Interviewer: The target is a DUF1492 domain-containing protein from Holdemania, possibly a single domain of it: MNKPLKCREQEGVIRYLTQCYRKSCQRLKLHRFLTPEKKQEHKDQQQCDELTVALYESALEAMPETYREIIVREFLDESADGWFYNYYTKSTFYRLRQRAIHEFMDCLNV

The starting nanobody, numbered sequentially along its chain, is: EVQLVESGGGVVQPGGSLRLSCVASRIFIILRDMAWYRQTPGNQRDWLATITSSGSTNYADSVKGRFTVSRDNAKNTVYLQMNSLRPEDTALYYCRDGLFAYWGQGTLVTVSS

Predicted structure:
């Protein structure tokens, strides 16, 4: 990236990439049940989905654990509304959330 | 190098209990179905239990009511609680990722008096 993304733009990107990750996981799950003929027919899509999953999970793996948990709970875990109230003040949480989003974006940039 | 590492196997008397663990690395189980299998020498791996990403479970008839699969997404770990163990449960136990079909190395369970 030649210019840093604004916080709002970064959040939009991570939401989009998270949706791509979810869709790739869903397609890979269904791909397992195809006949060998159909598996060969969809090979390019499968390889693209495997790459999508690998890139997303590698970014999560590269993050500090605290930031990783924030990304997972905020973007992946649909049941976790309000999860942070037992751990952080609201102001501290939103500061850490922005740092976690930034760290995720940094892990994706080469 | 995705790894699934099973542990918790051992030697136990009939009627005993064991809890197996499967810890994943380099993948995240939160969006994945996970399963347990077992294998005796000279046989194919037999499916035992599946736990979906949402937490729903399904079991083979041979273990239903005795085995319980569970998951802890924060620890990236799947468990198999095995109760009322029988000599025919003696096998190498594997966990399996439902997305890429990775296997672990297995953990040995021996049920003998």

Where do they meet?

Designer: On a mostly helical target surface. The binder's CDR1 loop lies against the regions around target Tyr21 and Glu57, while its CDR3 reaches target Leu28, Lys29 and Glu50. All structures and binding effects here are computed predictions, not laboratory measurements. Each step edits the best design so far and is compared with it.

Interviewer: Start with G98P and F100L in CDR3. Gly98's backbone hydrogen-bonds to target Arg32, and Phe100 rests against target Leu28, Glu50 and Val53.

Designer: The variant is predicted to bind worse, with no reliable placement. Proline may constrain the loop, and leucine offers less surface. Both edits are dropped.

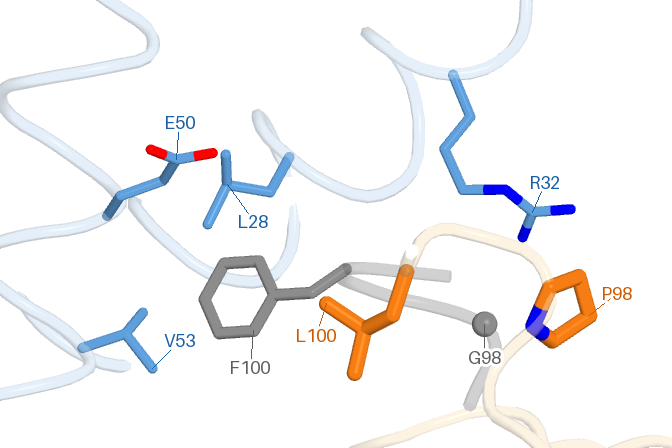
G98P and F100L near target Leu28, Arg32, Glu50 and Val53, with old side chains gray, new ones orange and target residues blue. Throughout, dashed lines are the polar contacts of just the one model drawn; some don't hold up in repeat predictions, and the text doesn't count them.

Interviewer: What about F28N with F100N? Phe28, in CDR1, sits against target Glu57, Leu60, Glu61 and Arg68, and Phe100 against the Leu28 patch.

Designer: Binding is less likely, by the model, and the pose is uncertain. Small polar amides probably cannot replace two broad hydrophobic rings.

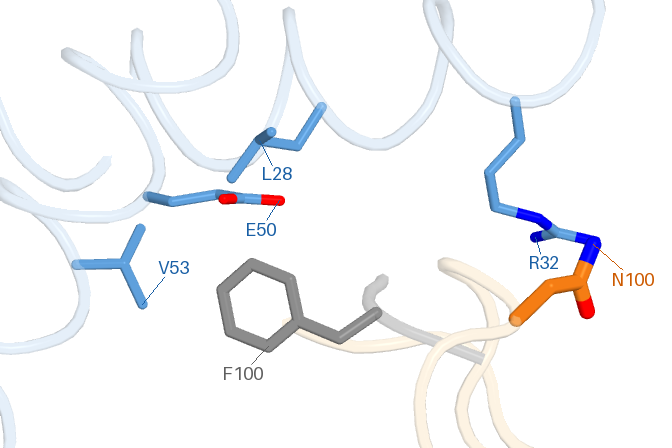
F100N beside target Leu28, Arg32, Glu50 and Val53.

Interviewer: Next, F28Y and L99E. Phe28 has those same neighbors, and Leu99 touches target Cys25, Leu28 and Lys29.

Designer: These are predicted to destabilize the complex, and no dependable pose emerges. Either could be responsible, since both put polar groups into packed positions. The starting design stays.

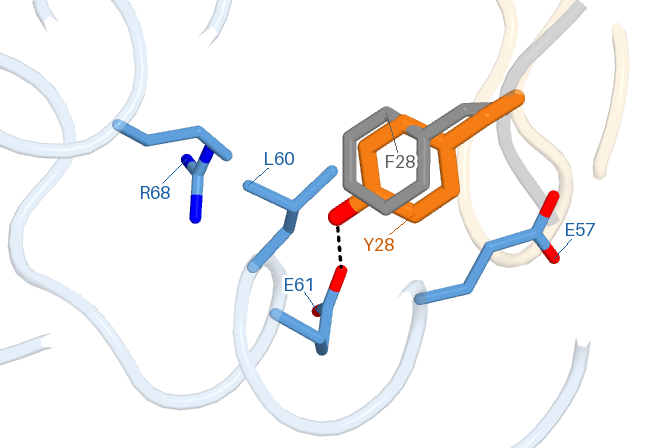
F28Y among target Glu57, Leu60, Glu61 and Arg68.

Interviewer: And R26K with A101G? Arg26 only grazes target Glu57 and Glu61, and Ala101 has no lasting contact.

Designer: This pair is predicted to bind better and is kept. Lys26 still grazes both glutamates, and Gly101 brushes target Arg32. Such faint contacts do not explain the gain, though glycine might let CDR3 settle more easily.

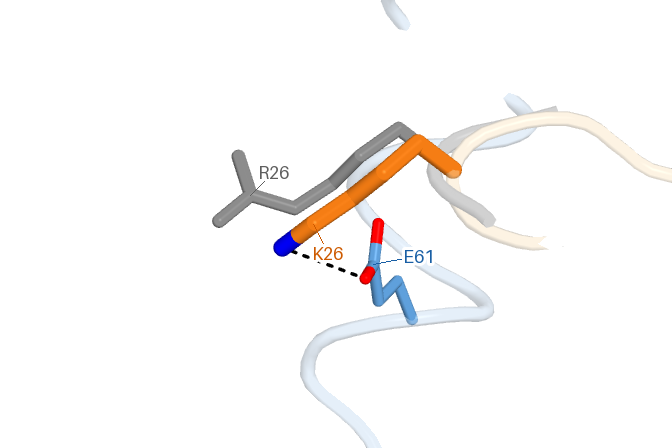
R26K beside target Glu61.

Interviewer: Then L31P and L99D. Leu31 now contacts target Tyr21, Arg22, Cys25 and Leu76, and Leu99 contacts target Cys25, Leu28 and Lys29.

Designer: Predicted binding is far worse, without a trustworthy pose. Proline may distort CDR1, while aspartate puts a charge against a partly greasy patch. Neither is kept.

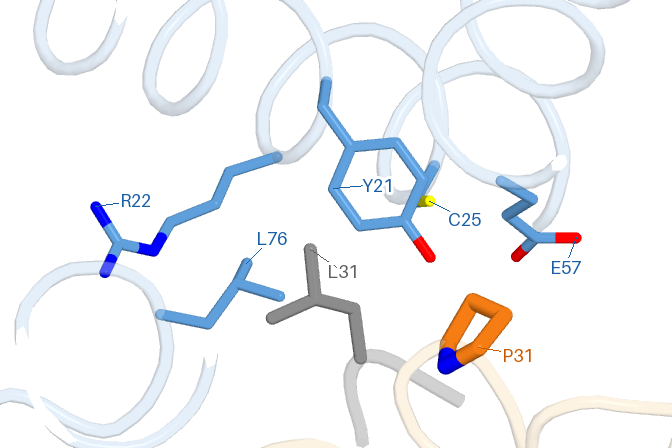
L31P with target Tyr21, Arg22, Cys25, Glu57 and Leu76.

Interviewer: How about L99F and F100W, enlarging the pair that flanks target Leu28?

Designer: The model makes this variant much less likely to bind and cannot place it with confidence. Both residues remain hydrophobic, so the trouble may be size or shape.

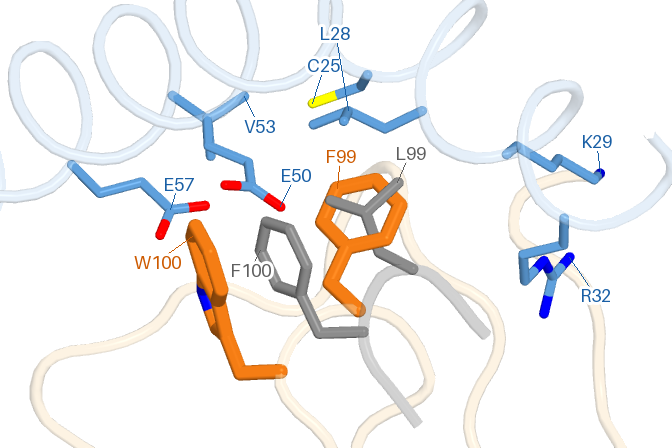
L99F and F100W near target Cys25, Leu28, Lys29, Glu50 and Val53.

Interviewer: Now L31Y and R96K. Leu31 lies against target Tyr21, Arg22, Cys25 and Leu76, and Arg96 sits near the similarly charged target Arg32.

Designer: Together they are predicted to stabilize the complex greatly, giving a new best design so far. Tyr31 keeps leucine's contacts, adds target Thr18 and hydrogen-bonds to the backbone of target Leu76. Binder Phe28 gains a backbone hydrogen bond to target Glu57, and binder Ala74 meets target Arg73. Lys96 still faces a like charge, so tyrosine's reach and hydrogen bonding seem the likelier cause, though the edits are not separated.

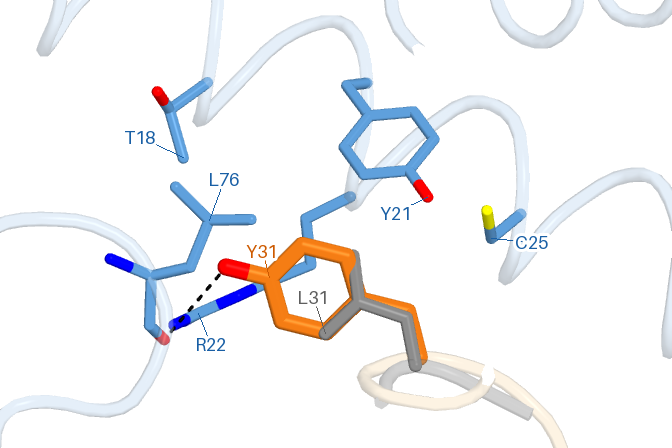
L31Y among target Thr18, Tyr21, Arg22, Cys25 and Leu76.

Interviewer: What of G98A and G101A? Gly98 bonds to target Arg32 through its backbone, and Gly101 has no persistent partner.

Designer: The variant is predicted to bind much worse and is set aside. Ala98 keeps the bond and Ala101 makes no stable contact, but binder Leu99 loses target Cys25 and binder Phe100 loses target Leu28. The added methyl groups may shift the loop.

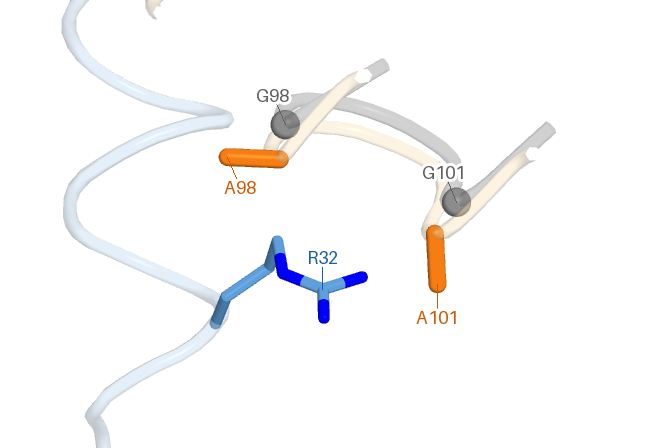
G98A and G101A with target Arg32.

Interviewer: Suppose G98A comes with I30V instead. Gly98 has that bond to target Arg32, and Ile30 touches target Leu76 and Asp77.

Designer: This combination is more likely to bind, by the model, and both edits carry forward. Val30 touches only Leu76, while binder Asn73, in the framework, now meets Asp77, perhaps using space that valine frees. Ala98 keeps its bond, although binder Leu99 again loses target Cys25. Since alanine is acceptable at 98 here, the previous setback points toward G101A.

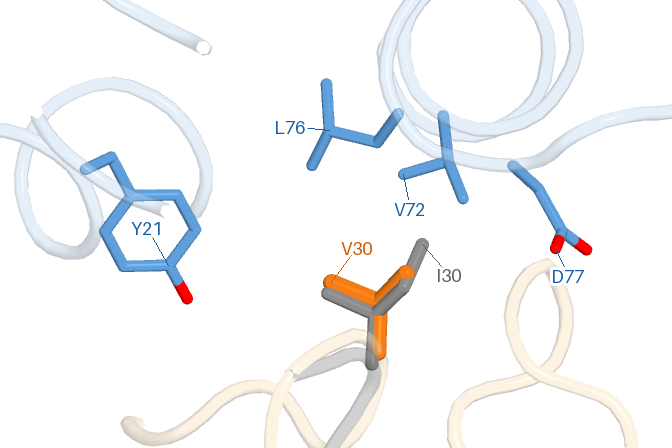
I30V near target Tyr21, Val72, Leu76 and Asp77.

Interviewer: Take F28H and A98L. Phe28 contacts target Glu57, Leu60, Glu61 and Arg68, and Ala98's backbone bonds to target Arg32.

Designer: Binding is predicted to be worse, so both are discarded. The backbone bonds survive, but His28 trades Glu61 and Arg68 for target Val72, and binder Tyr31 loses target Thr18. The smaller, more polar ring may fill this site less well, though Leu98 could contribute.

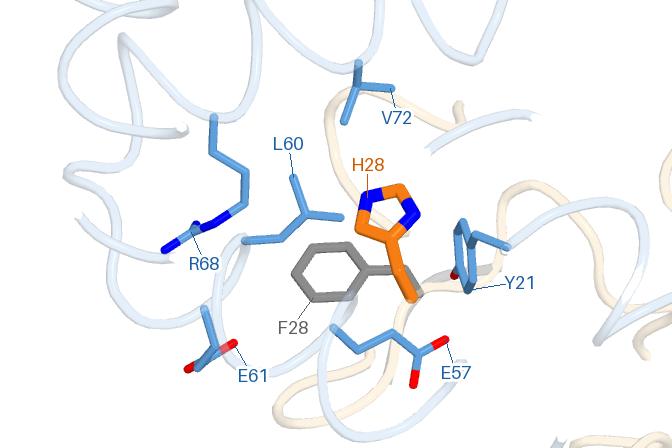
F28H among target Glu57, Leu60, Glu61, Arg68 and Val72.

Interviewer: And F28L with Y31A? Phe28 covers the patch around target Leu60, and Tyr31 spans target Thr18, Tyr21, Arg22, Cys25 and Leu76.

Designer: A large destabilization is predicted, with no convincing pose. Removing both CDR1 rings probably sacrifices too much packing, along with tyrosine's hydrogen bond.

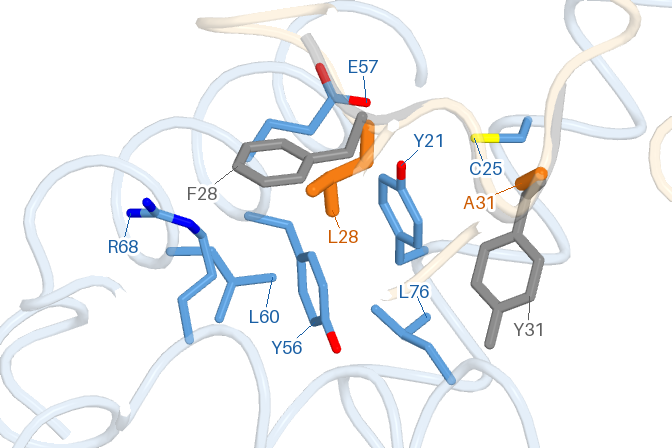
F28L and Y31A near target Tyr21, Cys25, Glu57, Leu60, Arg68 and Leu76.

Interviewer: What happens with K26R and D33H? Lys26 now rests on target Glu61 and bonds to it through the backbone, while Asp33 forms a salt bridge with target Lys29.

Designer: The model finds binding far less likely and leaves the placement unresolved. Histidine lacks the negative charge for that bridge, a plausible cost, but arginine may share the blame.

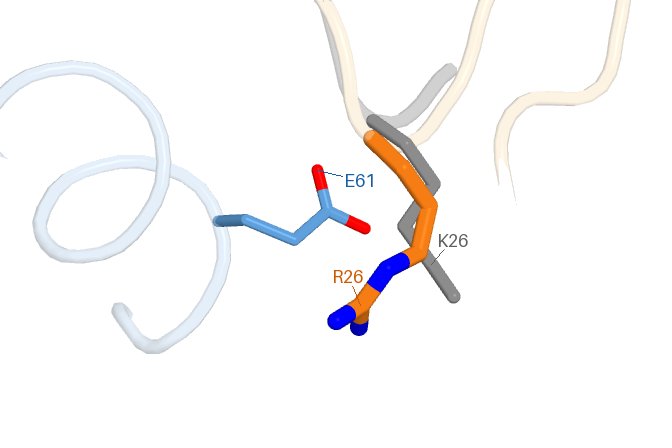
K26R beside target Glu61.

Interviewer: Pair K26R with F100L, then. Lys26 holds target Glu61, and Phe100 leans on target Leu28 and Glu50.

Designer: That is predicted to bind far worse. Arg26 touches Glu61 without the hydrogen bond, and Leu100 only skims target Arg32 and Glu50. Binder Leu99 regains target Cys25, apparently too little to offset the missing ring and bond.

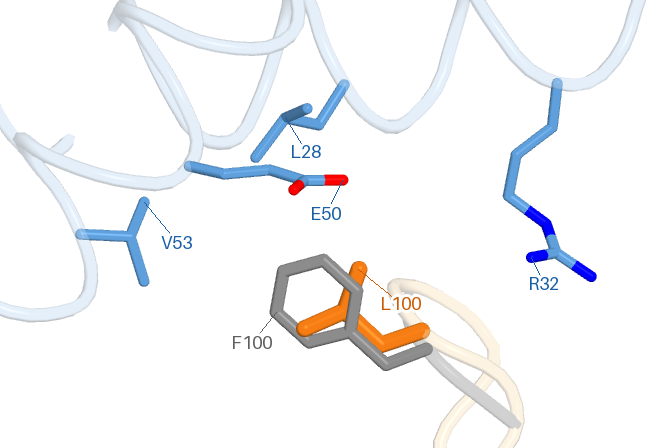
F100L near target Leu28, Arg32, Glu50 and Val53.

Interviewer: And Y31G with F100L? Tyr31 bridges target Tyr21 and Leu76, while Phe100 covers target Leu28 and Glu50.

Designer: They are predicted to destabilize the complex severely, and no pose is credible. Each loop loses an aromatic contact, which probably weakens both ends of the interface.

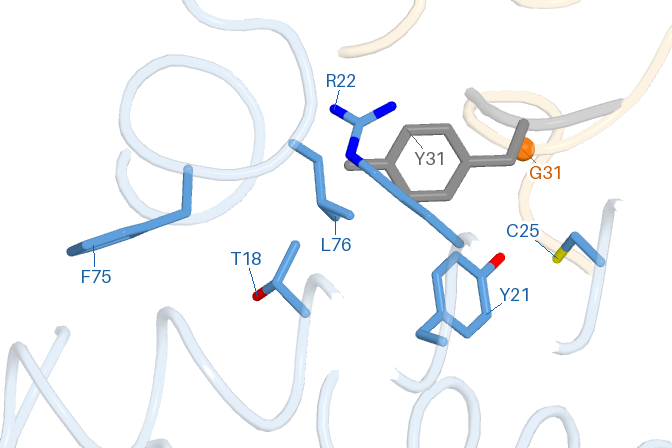
Y31G among target Thr18, Tyr21, Arg22, Cys25, Phe75 and Leu76.

Interviewer: Consider I27V and L99G. Ile27 just brushes target Glu57, and Leu99 lies against target Leu28 and Lys29.

Designer: This variant is less likely to bind, by the model. Val27 brushes Glu57 as before. Gly99 loses leucine's packing and takes over binder Ala98's backbone bond to target Arg32, which binder Phe100 now touches too. Binder Asp72 and Ala74 gain target Arg73 and Glu69 respectively, but binder Lys26 and Tyr31 lose packing against target Glu61 and Thr18. That suggests the nanobody shifts without Leu99's support.

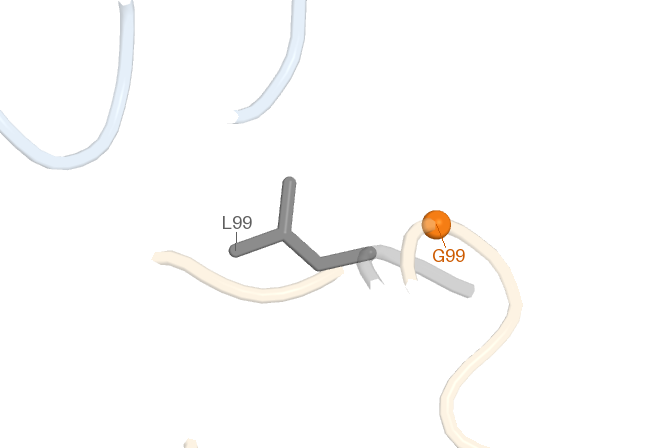
L99G, with no target residue close enough to be drawn.

Interviewer: How do V30L and Y31G fare? Both old residues touch target Leu76, and Tyr31 also reaches the helix carrying target Tyr21.

Designer: Much worse binding is predicted, and the pose is indeterminate. One extra carbon at 30 seems unlikely to replace a whole tyrosine side chain, and might itself crowd the site.

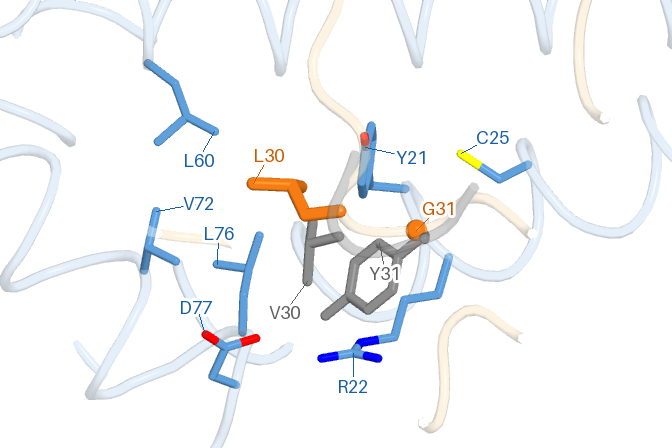
V30L and Y31G near target Tyr21, Arg22, Cys25, Val72, Leu76 and Asp77.

Interviewer: And K26R with Y31G, changing the residues that hydrogen-bond to target Glu61 and Leu76?

Designer: The complex is predicted to be strongly destabilized. Arg26 hardly reaches Glu61, and Gly31 only grazes target Tyr21 and Cys25, although binder Ala74 gains target Glu69. CDR1 appears to lose much of its grip.

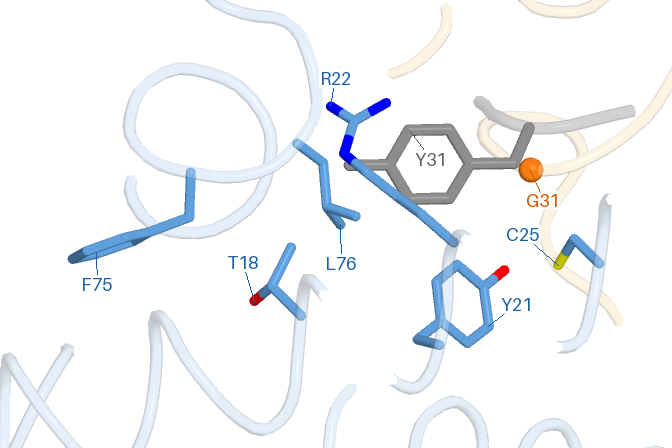
Y31G with target Thr18, Tyr21, Arg22, Cys25, Phe75 and Leu76.

Interviewer: Which design comes out best overall?

Designer: The one carrying R26K, I30V, L31Y, R96K, G98A and A101G. It is predicted to bind far better than the start, with a confidently modelled interface. Its sequence is: EVQLVESGGGVVQPGGSLRLSCVASKIFIVYRDMAWYRQTPGNQRDWLATITSSGSTNYADSVKGRFTVSRDNAKNTVYLQMNSLRPEDTALYYCKDALFGYWGQGTLVTVSS

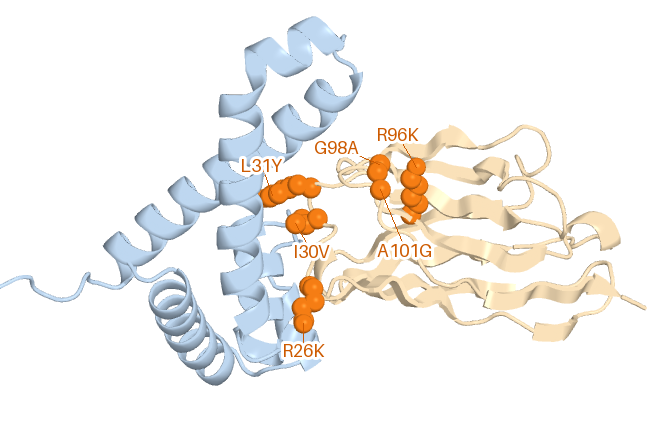
The final complex, with the target pale blue, the binder pale orange and side chains that differ from the start as orange spheres.

Interviewer: What does this target want from a binder?

Designer: The edits come in pairs, so individual preferences are inferences. In CDR1, the predictions favor phenylalanine at 28 against target Leu60 and its charged neighbors, and tyrosine at 31 reaching from target Tyr21 to the Leu76 backbone. Valine suits 30, and lysine suits 26 beside target Glu61. Binder Arg32 and Asp33 supply charges opposite to target Glu57 and Lys29.

In CDR3, they favor leucine at 99 and phenylalanine at 100 around target Leu28, a small residue at 98 whose backbone bonds to target Arg32, and glycine at 101. The framework adds binder Asn73, Ala74 and Lys75 against target Asp77, Arg73 and Glu69, respectively.

The predictions argue against shrinking the aromatic residues, adding polarity at 28, 99 or 100, enlarging 99 and 100 together, removing Leu99's side chain or Asp33's charge, and placing proline at 31 or 98.